How does a binder grip a helical surface crowded with charged side chains? Water competes for every polar contact, and the nonpolar footholds lie scattered among lysines, arginines and glutamates. This is the problem posed by tubulin-specific chaperone A from diatoms (Bacillariophyta), here paired with a two-helix minibinder of 72 residues. Every structure and binding outcome that follows is a model's prediction, computed rather than measured.

Target sequence: MPLRNKGTTDPEKQLKIKASACKRLAKEAGYYEKEVKENEGKLAKMKADGRDPYDIKKFEEVLGESYMMVPDSKARLKKALEDLSLFLKNNSNVLDPESESMSEAKSIVATHSENDKETNDVDETKLDDLEEGEDF

Starting binder: DELDELFDELRELMAAIRELYDIADRLMASAAAGSPEVLDAIEALTEGIDDLADEHERVKRALDREMEARRQ

Substitutions are always in the binder. Each mutant is made from, and compared with, the best design so far, which we call the template.

What does R11Q+A33G do? In the first helix, R11 pairs with target E61 and lies against V62, close to the like charge of K58. In the loop, A33 grazes target Q14.

Prediction: The mutant binds more weakly. Q11 hydrogen-bonds to target E65, but the E61 salt bridge disappears, as does one between binder D8 and target K58. Those losses may be responsible, though the glycine could also contribute.

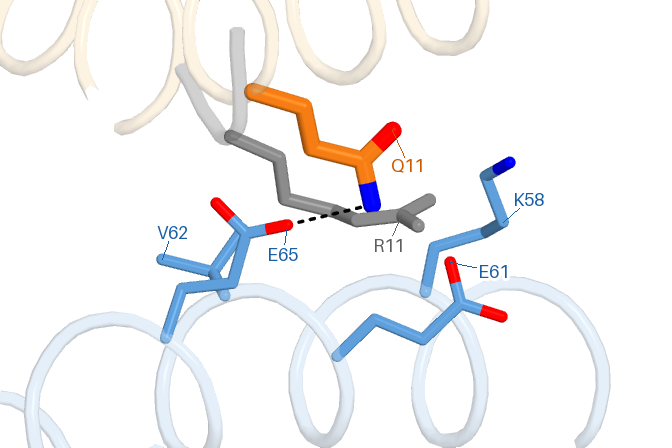
R11Q near target K58, E61, V62 and E65, with the old side chain gray, the new one orange and target residues blue. Dashes in these pictures mark polar contacts in a single prediction; the text follows the consensus of the predictions, so the two can differ.

What about L3W+R18Q, both in the first helix? L3 brushes target D55, while R18 forms salt bridges with target E65 and D72.

Prediction: Binding is about the same, so the template stays. W3 rests on target K58 and V62, and Q18 gives up both bridges. A gain may be offsetting a loss.

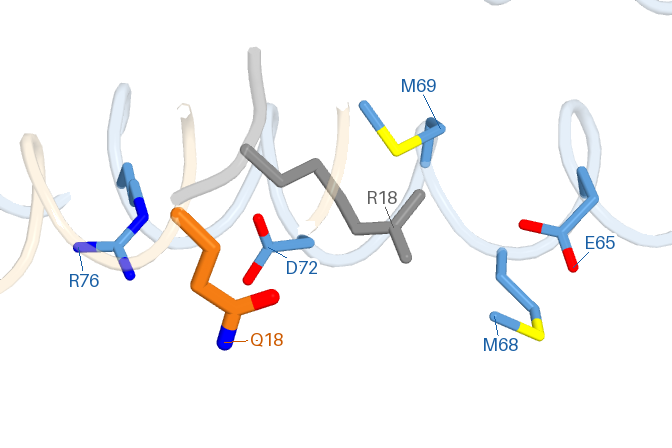
R18Q beside target E65, M69, D72 and R76.

How does the second helix take V38T+T46D? V38 has no lasting target contact, and T46 leans on target R24.

Prediction: There is little change. T38 finds no partner, and D46 only skims target S20 and R24, apparently gaining little from the nearby positive charge.

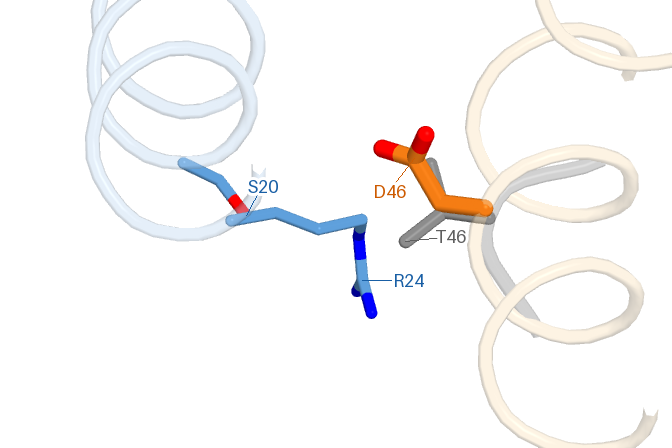
T46D beside target S20 and R24.

M14, midway along the first helix, nestles among target Y32, E65, S66 and M69. What follows from M14W?

Prediction: Tryptophan impairs binding. It keeps target E65 and M69 but loses Y32 and S66, suggesting that the broad, rigid ring fits less well than flexible methionine.

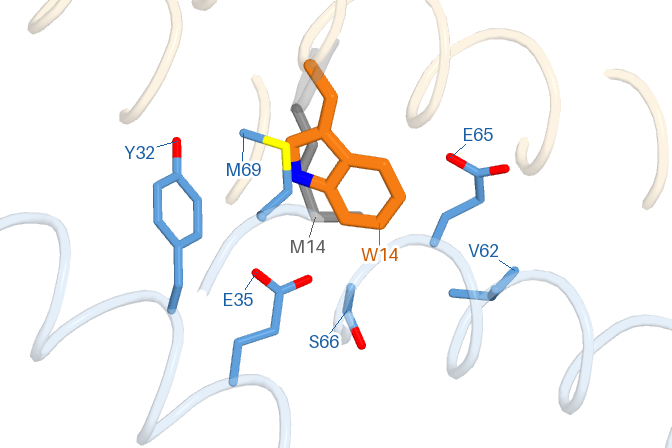
M14W among target Y32, E65, S66 and M69.

And M14Y, replacing the same methionine among the same neighbours?

Prediction: Binding holds level, and the template keeps methionine. Tyrosine loses target Y32 but retains S66 and hydrogen-bonds to E35. Its smaller ring and hydroxyl may compensate where tryptophan cannot.

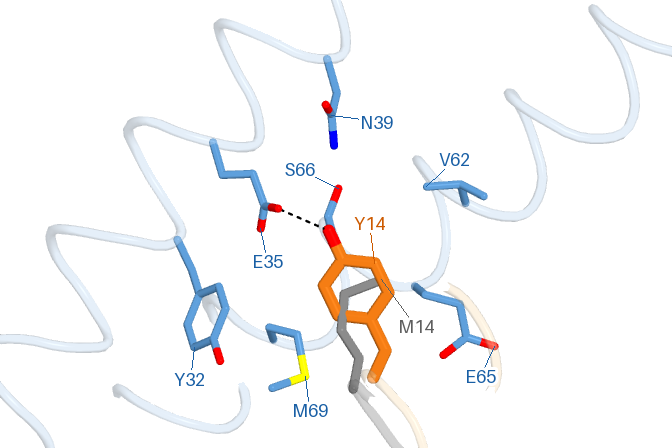
M14Y among target Y32, E35, E65, S66 and M69.

What happens with A33Y, where the loop alanine just reaches target Q14?

Prediction: Binding is essentially unchanged. Y33 lies against target K18 and hydrogen-bonds to it, while binder R11 loses its bridge to target E61, perhaps an even trade.

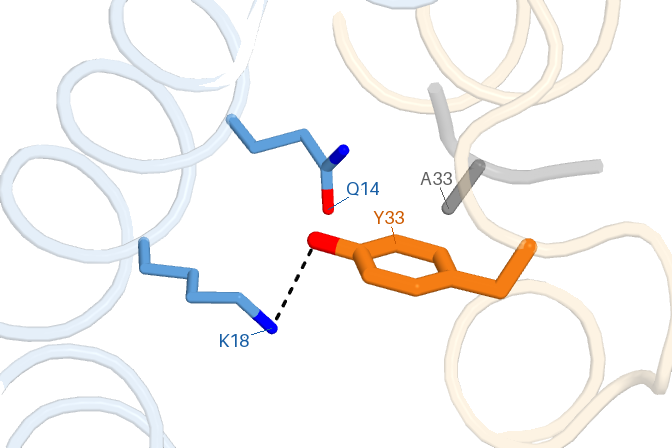
A33Y near target Q14 and K18.

P36, at the start of the second helix, has no regular partner on the target. How does P36D fare?

Prediction: It binds much like the template. D36 pairs with target K13 as binder E43 lets go of it, so one bridge seems simply to replace another.

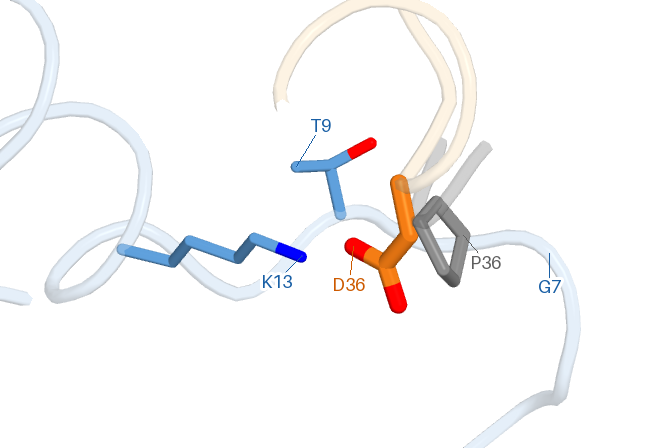
P36D near target G7, T9 and K13.

What of A53M, in the second helix, where alanine lightly touches target E28?

Prediction: This mutant binds more weakly. M53 meets target E28, Y31 and Y32, but binder R18 and E43 lose packing elsewhere. The added bulk may shift how the helices sit, though the contacts give no clear explanation.

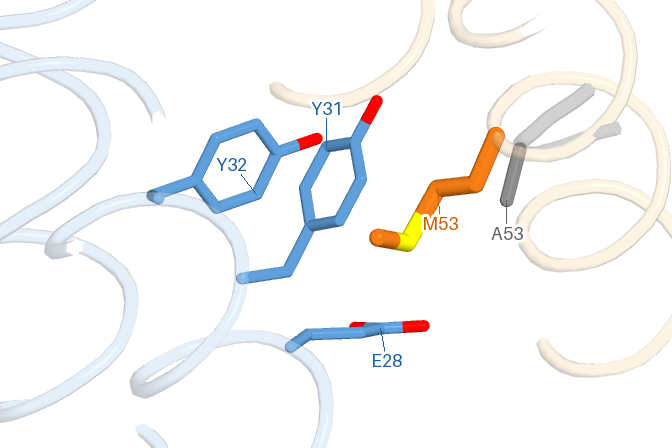
A53M beside target E28, Y31 and Y32.

What would you expect from P36V+D40N? P36 is unengaged, and D40 forms a salt bridge with target K13.

Prediction: Binding hardly moves. The backbone of V36 hydrogen-bonds to that of target T8, and N40 holds K13 through a hydrogen bond. The charge at binder position 40 may be dispensable.

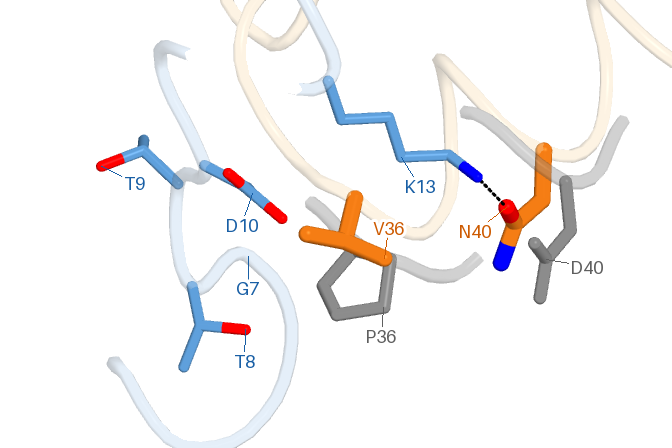
P36V+D40N near target T8, D10 and K13.

How about D8E+T46D? D8 pairs with target K58, and T46 rests against target R24.

Prediction: Together they impair binding. D46 now bridges to R24, but E8 loses K58. Since T46D was tolerated in another pair, suspicion falls on the longer acid at position 8, although it is not tested alone.

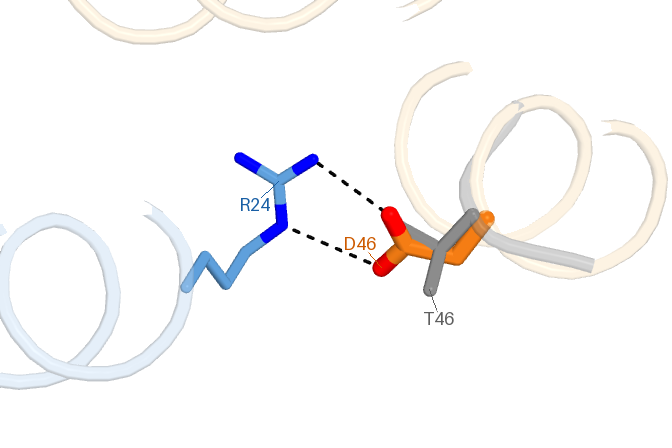
T46D beside target R24, with the old binder laid onto the new pose.

And T46W, at that same threonine touching target R24?

Prediction: The mutant binds more tightly and becomes the template. W46 spreads across target I17, S20, A21 and R24. The small serine and alanine probably leave room for the ring to cover nonpolar surface that threonine and aspartate cannot reach.

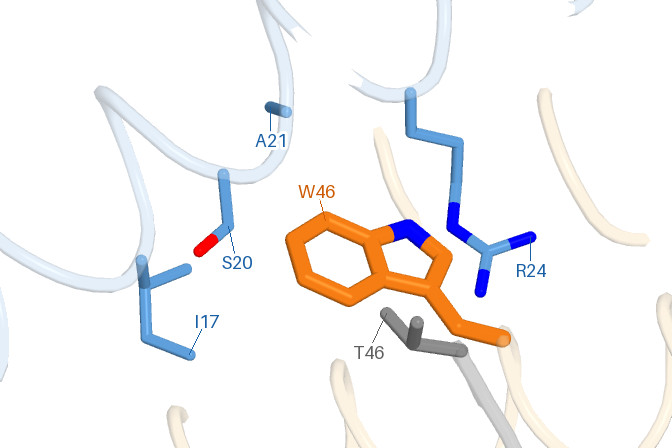
T46W against target I17, S20, A21 and R24.

What does G34K+W46V do? Loop residue G34 shares a backbone hydrogen bond with target D10, and W46 covers the patch just described.

Prediction: Binding weakens. K34 loses the backbone bond, and V46 reaches only target R24. Reduced coverage is a likely cause, but replacing the flexible glycine may matter too.

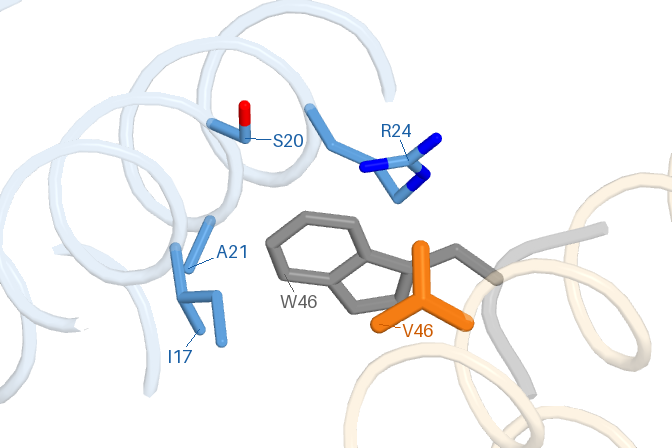
W46V against target I17, S20, A21 and R24.

L39, early in the second helix, sits against target K13, Q14 and I17. How does L39M compare?

Prediction: The two bind about equally, and leucine stays. Methionine touches the same residues, so a similarly sized nonpolar chain seems to serve.

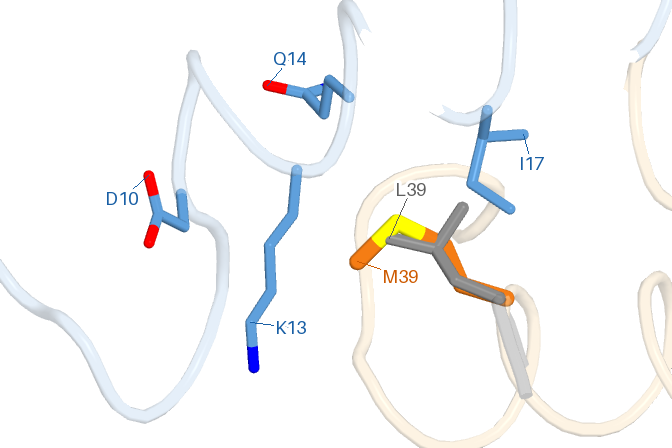
L39M among target K13, Q14 and I17.

One turn along, E43 pairs with target K13 and touches I17. What comes of E43I?

Prediction: Binding is again comparable. Isoleucine keeps the I17 contact without the bridge, which may be expendable because binder D40 also pairs with K13.

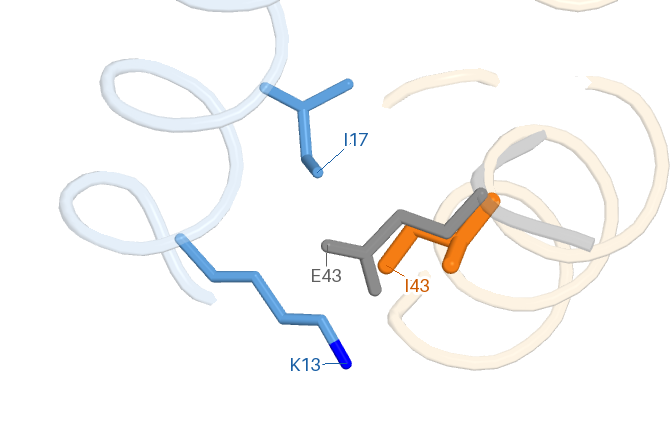
E43I beside target K13 and I17.

What about E37N+L39S? E37 makes no persistent contact, whereas L39 meets target K13, Q14 and I17.

Prediction: The pair impairs binding. N37 remains unengaged, and S39 loses Q14. Small, polar serine probably buries less surface than leucine or methionine, though an effect of E37N cannot be excluded.

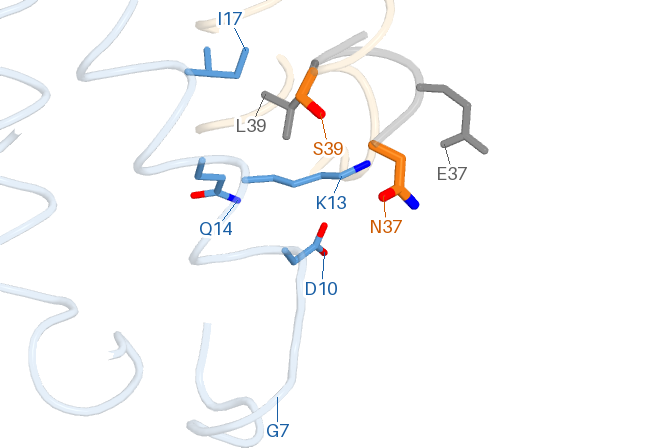
E37N+L39S near target K13, Q14 and I17.

How does D8E+M28Q fare? D8 bridges to target K58, and M28, late in the first helix, covers target I17, K18 and A21.

Prediction: It binds more weakly. E8 again loses K58, while Q28 leaves I17 and only brushes K18 and A21. Either the broken charge pair or the reduced nonpolar packing could account for it.

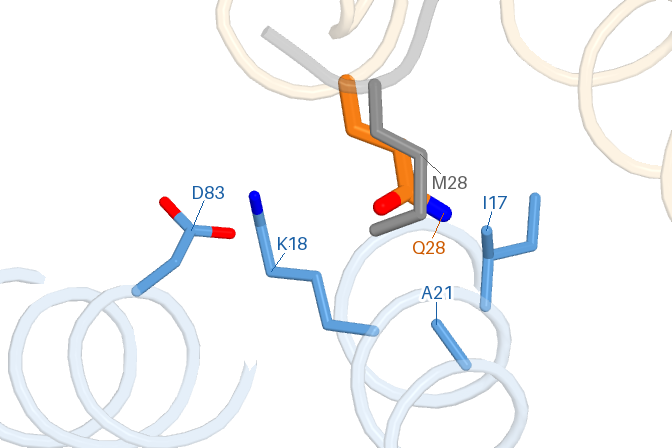
M28Q near target I17, K18 and A21.

What follows from D25E+H56Y? In the first helix D25 pairs with target R76, and in the second H56 now only grazes target E35.

Prediction: The pair improves binding, and both join W46 in the template. E25 bridges to target R76 and K79, while Y56 lies against target Y31 and hydrogen-bonds to E35. Longer reach plausibly helps at either site, but the credit cannot be divided.

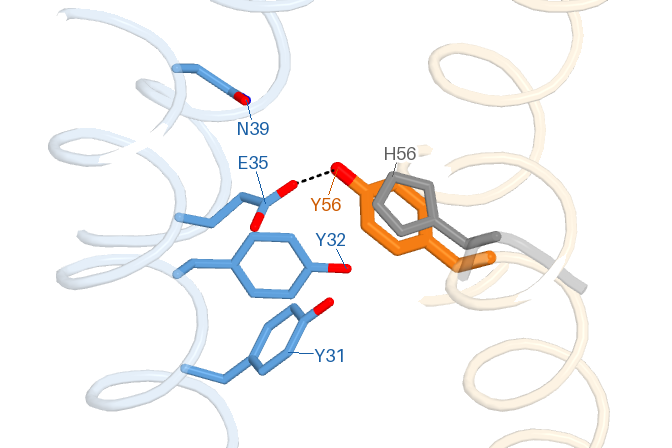
H56Y near target Y31, Y32, E35 and N39.

What does E43R+K60Q do? E43 pairs with target K13, and K60, farther along the second helix, with target E35 and E38.

Prediction: The mutant binds far more weakly. R43 keeps target I17, and Q60 hydrogen-bonds to target Y31 and E35, but their salt bridges are gone. Because E43I was tolerated, losing the K13 bridge is unlikely to be enough. Placing a positive charge near K13, removing one from the glutamates, or both, may explain the drop.

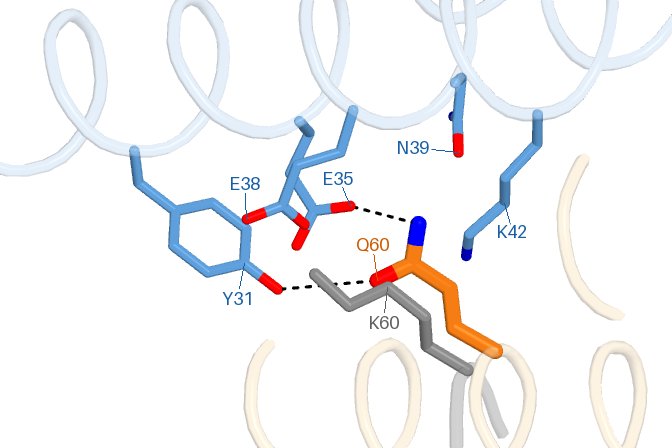
K60Q near target Y31, E35 and E38.

The best design overall carries D25E+T46W+H56Y. It is predicted to bind far more tightly than the starting binder, with a confidently modelled interface.

Final binder: DELDELFDELRELMAAIRELYDIAERLMASAAAGSPEVLDAIEALWEGIDDLADEYERVKRALDREMEARRQ

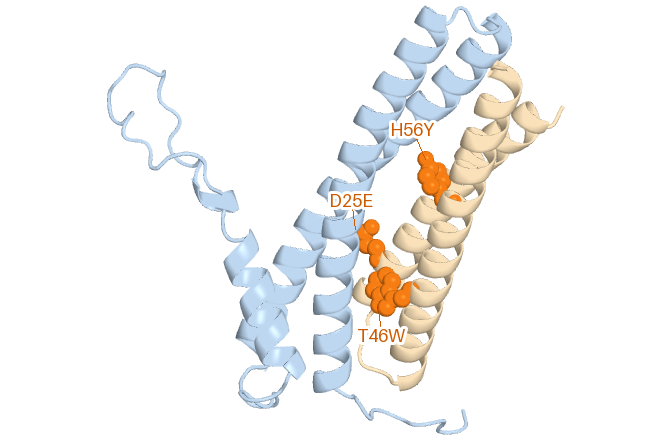
The final complex, with the target pale blue, the binder pale orange and the side chains of D25E+T46W+H56Y as orange spheres.

So what does this target want? The predictions most clearly favor tryptophan at binder position 46, over target A21 and R24. Nearby they favor substantial nonpolar chains around target I17: methionine at 28, and leucine or methionine at 39. Binder position 14 accepts methionine or tyrosine against target S66 and M69. Binder F7 and Y21 also pack broadly, though neither is varied here.

Around these footholds, the predictions favor polar groups with suitable charge and reach: binder E25 facing target R76 and K79 together with binder Y56 facing target Y31 and E35, and probably binder D8 for target K58 and binder K60 for target E35 and E38. They disfavor tryptophan at 14 and methionine at 53. On the less certain evidence of paired substitutions, they also argue against lengthening D8, making 28 or 39 polar, neutralizing R11 or K60, and putting a positive charge at 43.